# Nanobody variants against an Rrf2 family regulator

A phenylalanine on a helix, flanked by charged and polar side chains, marked the binding site on this target, an Rrf2 family transcriptional regulator from Cytophagales.

Target sequence: MISKTCGYAIRAIVLLNEHPGEKLGVVQIAEQLGIPQHFLSKVLKDLAKHQLISSVKGPHGGYFSNQTTPNASLIDIIHVIDGLGVLNKCFLGKDRCSQTNPCPLHNEFEKSRQYLFEVFRNRTISQLNLSDAHNLI

Starting nanobody: QLQLVESGGGLVQAGGSMRLSCAASGTILVYITGWHRQAPGKQRELVAKIHNHIIEYDDSVKGRFTISRDNTKNTVYLQMNSLKVEDTAVYYCAAEFVLREGVTYWGQGTQVTVSS

Predicted complex (target, then binder):
Amino acid sequence: MISKTCGYAIRAIVLLNEHPGEKLGVVQIAEQLGIPQHFLSKVLKDLAKHQLISSVKGPHGGYFSNQTTPNASLIDIIHVIDGLGVLNKCFLGKDRCSQTNPCPLHNEFEKSRQYLFEVFRNRTISQLNLSDAHNLI
Amino acid sequence: QLQLVESGGGLVQAGGSMRLSCAASGTILVYITGWHRQAPGKQRELVAKIHNHIIEYDDSVKGRFTISRDNTKNTVYLQMNSLKVEDTAVYYCAAEFVLREGVTYWGQGTQVTVSS
Repeated sequence: MISKTCGYAIRAIVLLNEHPGEKLGVVQIAEQLGIPQHFLSKVLKDLAKHQLISSVKGPHGGYFSNQTTPNASLIDIIHVIDGLGVLNKCFLGKDRCSQTNPCPLHNEFEKSRQYLFEVFRNRTISQLNLSDAHNLI
Repeated sequence: QLQLVESGGGLVQAGGSMRLSCAASGTILVYITGWHRQAPGKQRELVAKIHNHIIEYDDSVKGRFTISRDNTKNTVYLQMNSLKVEDTAVYYCAAEFVLREGVTYWGQGTQVTVSS
């Protein structure tokens, strides 16, 4: 399922989208979200690398929303942080089945996994606020 | 079944530009779509792929090639600039179902030849 790190990424990008035109540093973001700085540094770099947010280096630098940020979908963030393969994992755990030798439950849940993909693809950052992002499953 | 049809290939001089198109027979929303190429005597290799806002390029084409897609037309594009003789290959459109590893559908391929 979606990782805790991906949840942090979603909360960070929603925060930045709520502050258009502001550059926020890793410390500021971590304090506002109540999450550890060491998780955020890589998350923010990965999001910026894929242009879901922007960054500027230097003493007055930071991370900020760009024209893509409000239109990015949850599936984009999942792709960057966890990879799309996370949506194809077995509900019973990886130890009981694999992509090459799936158990019967794996195939039975294929439509459910496709529905989850569509839900995440259709939900954009602009449709969320920090309260929604904090409770994201 | 998703069918993929490439167009836009041909002969071009080194330093020139070319745009490839790939029309899909149905929705591409659930696919990672992109381009692979196969030069004579070599294995087929990824050039670029795109899903939603996430794009990946092979290092050899970064800065020279631009992939894009139009979900309403179910079409994937590859803009190739600053072409080199080494870019000569058959270019294949590819679609990879987002919930499965590996390319699920291939196009027939279009030849790109870059002359010196």

All structures and outcomes here were computed by prediction, and none was measured in an assay. Numbering runs sequentially along each chain, not by an antibody scheme.

In the starting model that phenylalanine, target F117, touched all three binder CDR loops. Each mutant was built on and compared with the best design so far, called the baseline.

## 1. V98I

Binder V98, in CDR3, rested against target L84 and F117. With V98I, the binder was predicted to rank alongside the baseline, so valine stayed. Isoleucine kept only the F117 contact, while binder H51 picked up target L84. The extra carbon seemed merely to redistribute the hydrophobic packing.

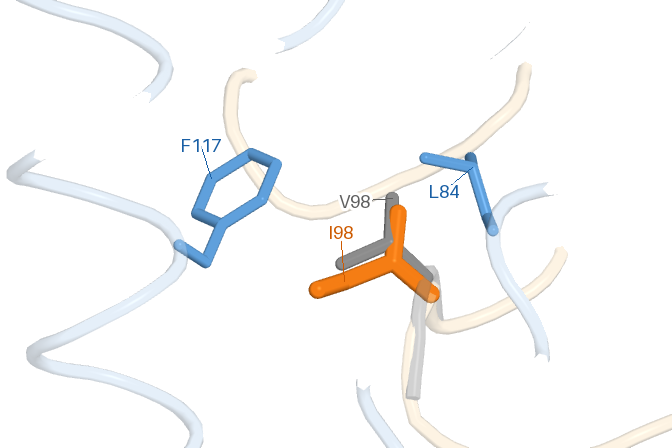
V98I beside target L84 and F117, with the old side chain gray, the new one orange and target residues blue. Here and below, any dashes link polar atoms that lie close in one sampled model; some don't hold up in repeat predictions, and the text doesn't count them.

## 2. V30Y

Binder V30, in CDR1, touched only target F117. Introducing V30Y was predicted to improve binding greatly, and this mutant became the baseline.

Tyrosine lay against target Q114, F117 and E118 and hydrogen-bonded to Q114 and E118. Binder F97 also gained target E110, and the backbone hydrogen bond of binder L99 moved from target N88 to R113. A ring tipped with a hydroxyl probably suited this helix because it could cover the phenylalanine and reach its polar neighbours too.

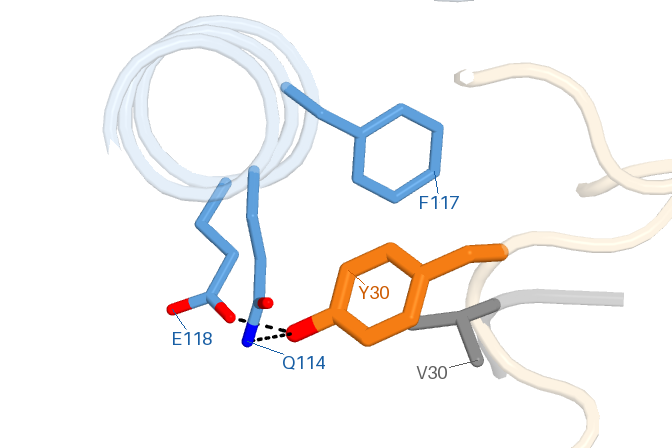
V30Y with target Q114, F117 and E118.

## 3. N52Q

Binder N52, in CDR2, hydrogen-bonded to target S73 and D76 and touched I75 and D76. The N52Q mutant's predicted affinity was about the same as the baseline's, and the change was not kept. Glutamine gave up both hydrogen bonds and leaned on target I75 and R121, suggesting that packing could substitute for those bonds.

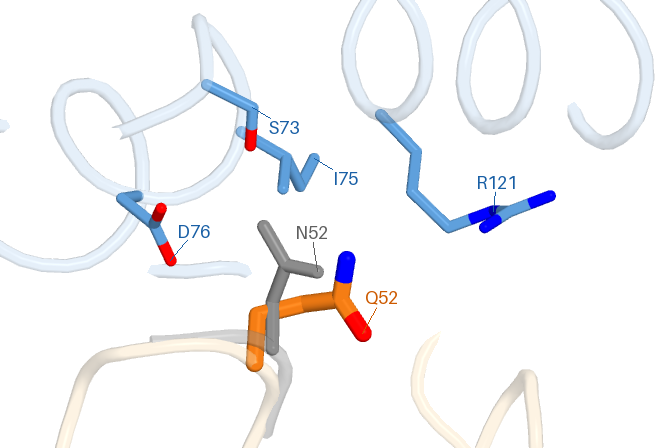
N52Q with target S73, I75, D76 and R121.

## 4. N52L/E96D

Binder N52 still held its bonds to target S73 and D76, whereas binder E96, in CDR3, had no consistent partner on the target. With N52L/E96D, the binder ranked above the baseline in the prediction, and both changes were carried forward.

The leucine met target I75 and R121, while binder D96 again made no lasting contact. A nonpolar side chain plausibly cost less to bury there than an amide, although neither change was tested alone.

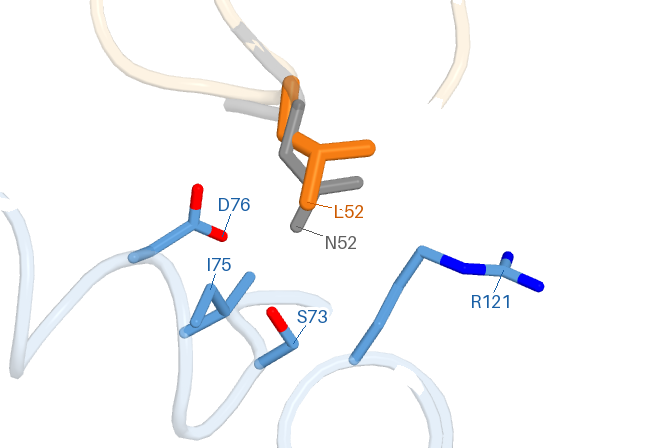
The N52L change with target S73, I75, D76 and R121.

## 5. Y30R/V98L

Binder Y30 spanned target Q114, F117 and E118, and binder V98 sat against target L84 and F117. Introducing Y30R/V98L was predicted to weaken binding severely, so the baseline stood. The mutant could not be placed reliably, leaving no contacts to interpret. Loss of the aromatic ring, crowding by the longer leucine, or both could have been responsible.

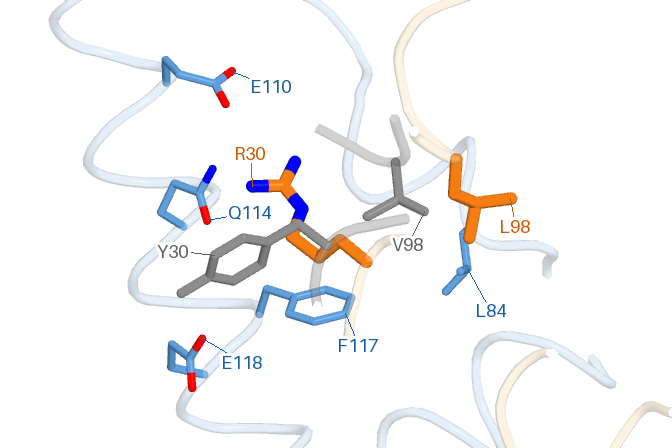
Y30R/V98L with target L84, E110, Q114, F117 and E118.

## 6. R100D

Binder R100, in CDR3, touched target Q99, hydrogen-bonded to H106 and formed a salt bridge with E110. The R100D mutant's computed affinity was lower than the baseline's, and arginine stayed.

Aspartate reached only target S98, and binder F97 lost its contact with target E110. Placing a negative charge near that glutamate may have pushed this part of the loop away.

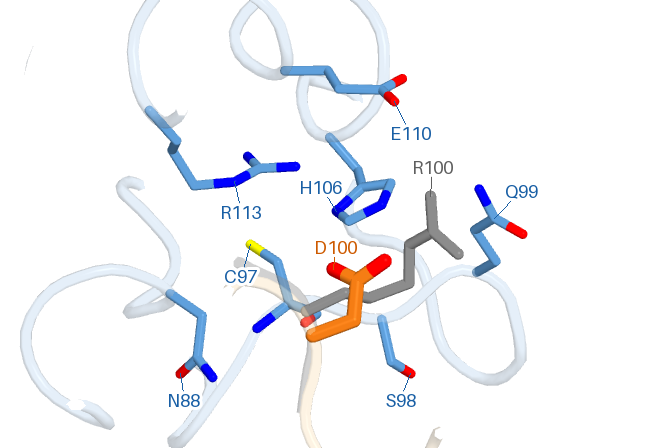
R100D among target residues including S98, Q99, H106 and E110.

## 7. L99F

Binder L99, in CDR3, lay along target R113 and Q114, with a backbone hydrogen bond to R113. With L99F, the binder was expected to rank below the baseline, and the change was dropped.

Phenylalanine added target L87 and F117 to its neighbours, and the backbone bond moved to target H106. Binder L29, H51 and R100 gained contacts too, but Y30 lost its hydrogen bond to target Q114, and binder V98 left target F117. The larger ring apparently made room for itself at the expense of existing interactions.

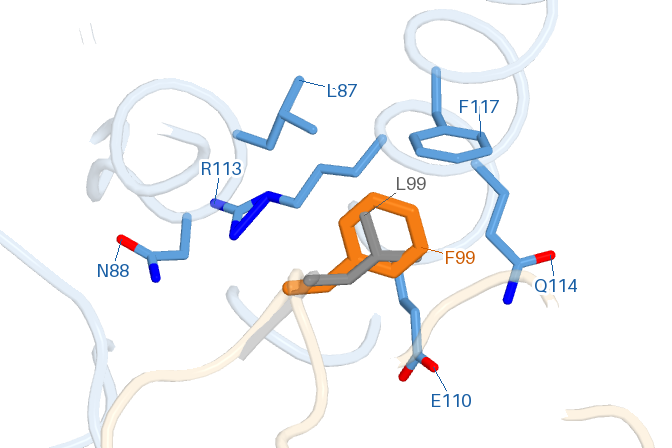
L99F among target residues including L87, R113, Q114 and F117.

## 8. Y30V/I54R

Binder Y30 hydrogen-bonded to target Q114 and E118, while binder I54, in CDR2, nestled among target H50, L52, D76, H79 and V80. Introducing Y30V/I54R weakened modelled binding sharply, and neither change was kept.

No trustworthy arrangement of the complex emerged. Returning to valine presumably undid the gain of mutant 2, and arginine may have fitted poorly in the partly hydrophobic pocket, but their shares could not be separated.

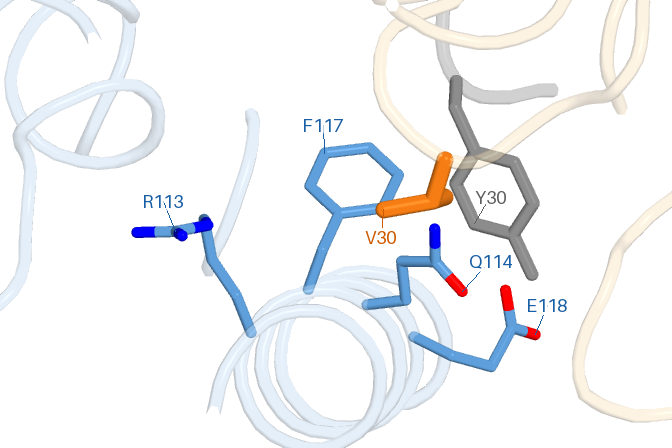
The Y30V change with target R113, Q114, F117 and E118.

## 9. L99E/G102T

In CDR3, binder L99 contacted target R113 and Q114, and binder G102 only grazed target Q99. The L99E/G102T mutant's predicted affinity was far below that of the baseline, which was retained.

Its position on the target was too uncertain for contacts to explain the loss. Glutamate may have been a poor substitute for nonpolar packing, even beside an arginine, or threonine may have restricted a loop that needed glycine's flexibility.

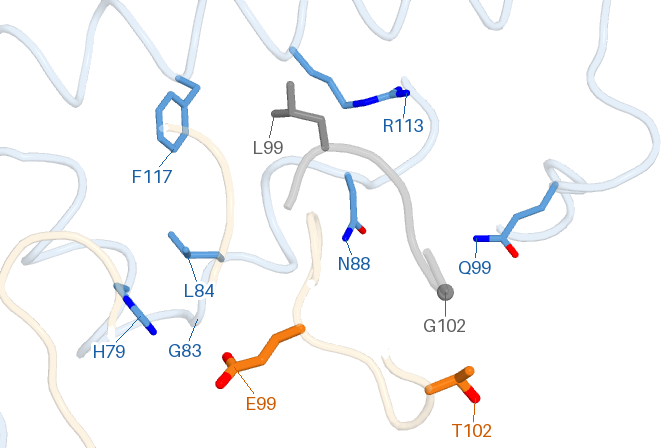
L99E/G102T laid onto the earlier design's pose, with target residues including N88, Q99, R113 and F117.

## 10. H51L

Binder H51, in CDR2, touched target I75, L84 and F117. With H51L, the binder was predicted to outrank the baseline and replaced it.

Leucine settled against target H79, and binder L52 shifted from target R121 to D76. These contacts did not clearly explain the gain. Possibly a fully nonpolar side chain suited the hydrophobic surroundings better than histidine, whose nitrogens need partners when buried.

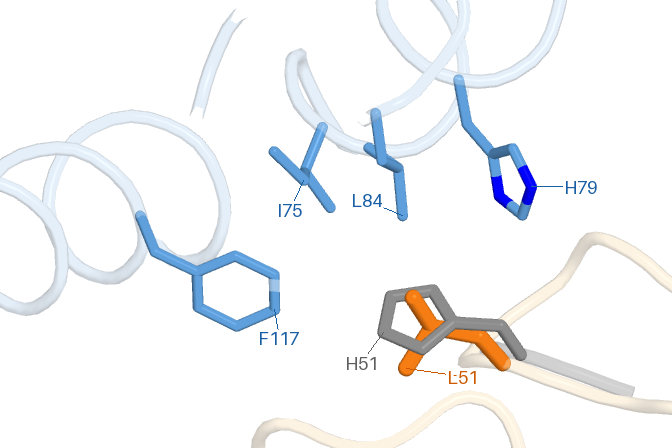
H51L with target I75, H79, L84 and F117.

## 11. L51S

Binder L51 now rested on target H79. Introducing L51S was expected to weaken binding greatly, so leucine stayed.

Serine hydrogen-bonded to target H79, binder L52 swung from target D76 back to R121, and binder H53 lost target T68. The new bond probably could not make up for the missing side-chain bulk.

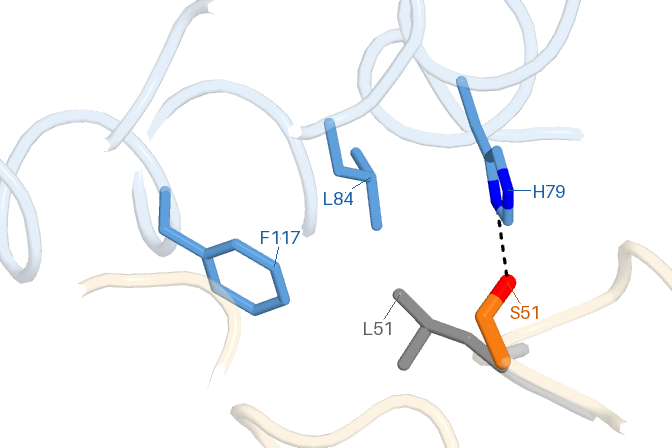
L51S with target H79, L84 and F117.

## 12. L51P

L51P replaced the same binder leucine next to target H79. This mutant's modelled affinity was much lower than the baseline's, and it was set aside. The prediction gave no dependable binding geometry. Proline lacks a backbone NH and constrains the chain, so it may have distorted CDR2.

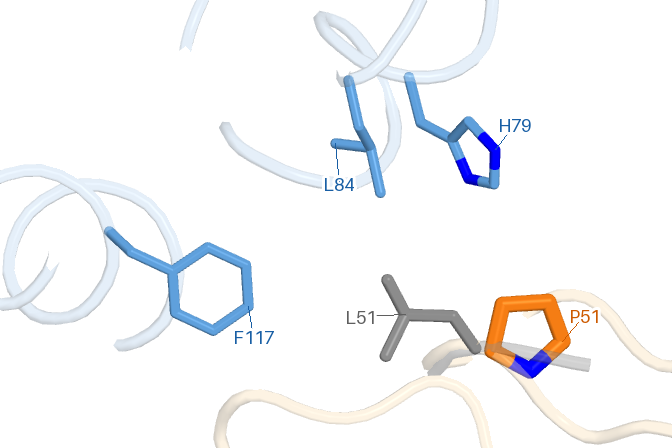
L51P with target H79, L84 and F117.

## 13. H53Q/I54K

Binder H53, in CDR2, touched target T68 and held D76 through both backbone and side-chain hydrogen bonds. Binder I54 filled the adjacent pocket by target L52 and V80. With H53Q/I54K, the binder's predicted rank fell far below the baseline, and both changes were discarded.

The model found no convincing placement. Burying lysine's charge was a plausible cause, echoing arginine in mutant 8, but neither was tested alone, and glutamine may also have loosened the hold on target D76.

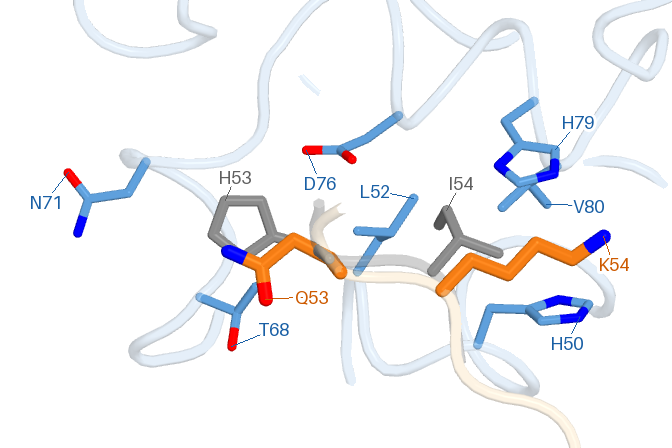
H53Q/I54K among target residues including H50, L52, T68, D76 and V80.

## 14. R100N

In the current baseline, binder R100 hydrogen-bonded to target N107 and paired with E110. The R100N mutant's computed affinity roughly matched the baseline's, so arginine remained.

Asparagine touched target S98 and Q99 and hydrogen-bonded to H106 and the Q99 backbone. Binder V98 gained a backbone bond to target N88, and binder L99 reached target F117. The salt bridge thus appeared replaceable by neutral contacts.

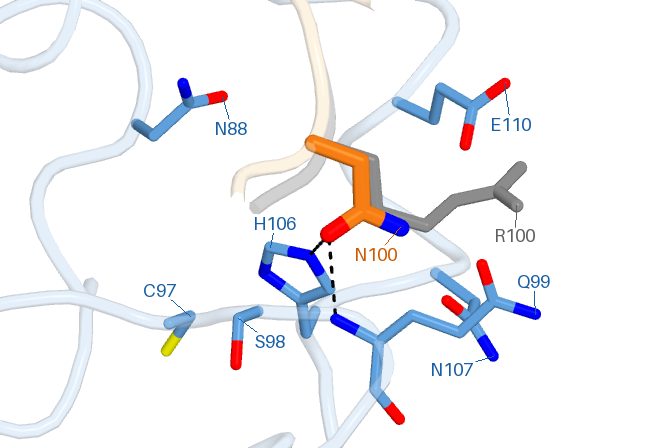
R100N among target residues including S98, Q99, H106, N107 and E110.

## 15. L29W/R100D

Binder L29, in CDR1, only brushed target F117 and R121, while binder R100 engaged target N107 and E110. Introducing L29W/R100D was predicted to weaken binding, and the baseline was kept.

Tryptophan lay against target R121, and aspartate hydrogen-bonded to target Q99 and H106. Binder L52 and L99 gained target I75 and F117, respectively. R100D alone had also ranked lower, so its charge was the likelier cause; the tryptophan's own effect remained unresolved.

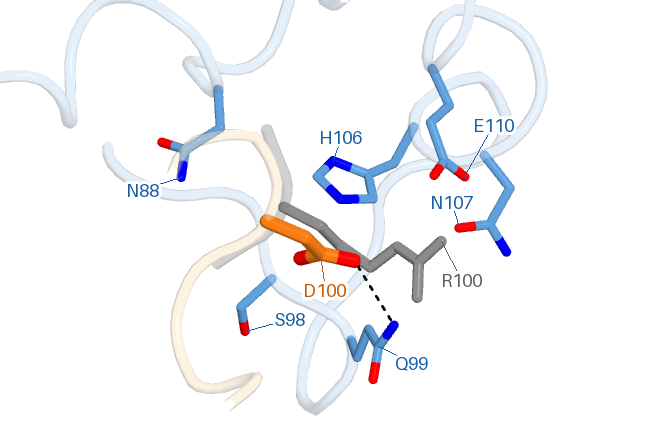
The R100D change among target residues including Q99, H106, N107 and E110.

## The best design and what the target favored

The best design was mutant 10, which carried V30Y/H51L/N52L/E96D. It ranked far above the start, with a confidently predicted interface.

Final sequence: QLQLVESGGGLVQAGGSMRLSCAASGTILYYITGWHRQAPGKQRELVAKILLHIIEYDDSVKGRFTISRDNTKNTVYLQMNSLKVEDTAVYYCAADFVLREGVTYWGQGTQVTVSS

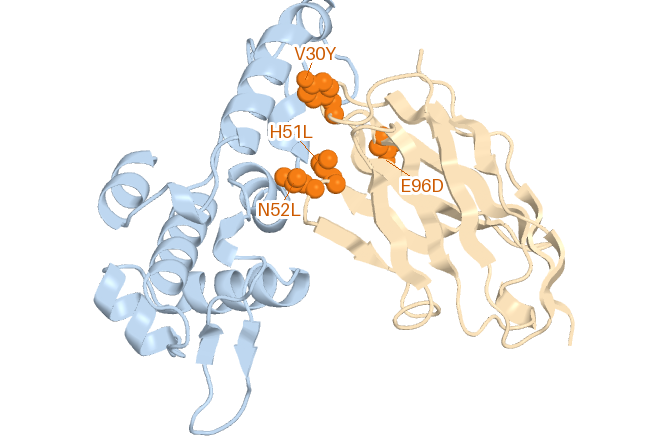
The whole final complex, with the target pale blue, the binder pale orange and side chains that differ from the start as orange spheres.

The predictions favored tyrosine at binder position 30, covering target F117 while bonding to Q114 and E118. In CDR2 they favored leucine at 51 and probably at 52, although the latter came only together with E96D. The best design also kept binder H53 bonded to target D76 and a hydrophobic isoleucine at 54 in the neighbouring pocket. In CDR3, modest aliphatic side chains fared best, with valine or isoleucine at 98 and leucine at 99, while 100 accepted arginine or neutral asparagine.

The predictions disfavored serine or proline at binder position 51, phenylalanine at 99 and aspartate at 100, near target E110. Charged residues at binder positions 30, 54 and 99 also looked worth avoiding, though that evidence came only from double mutants.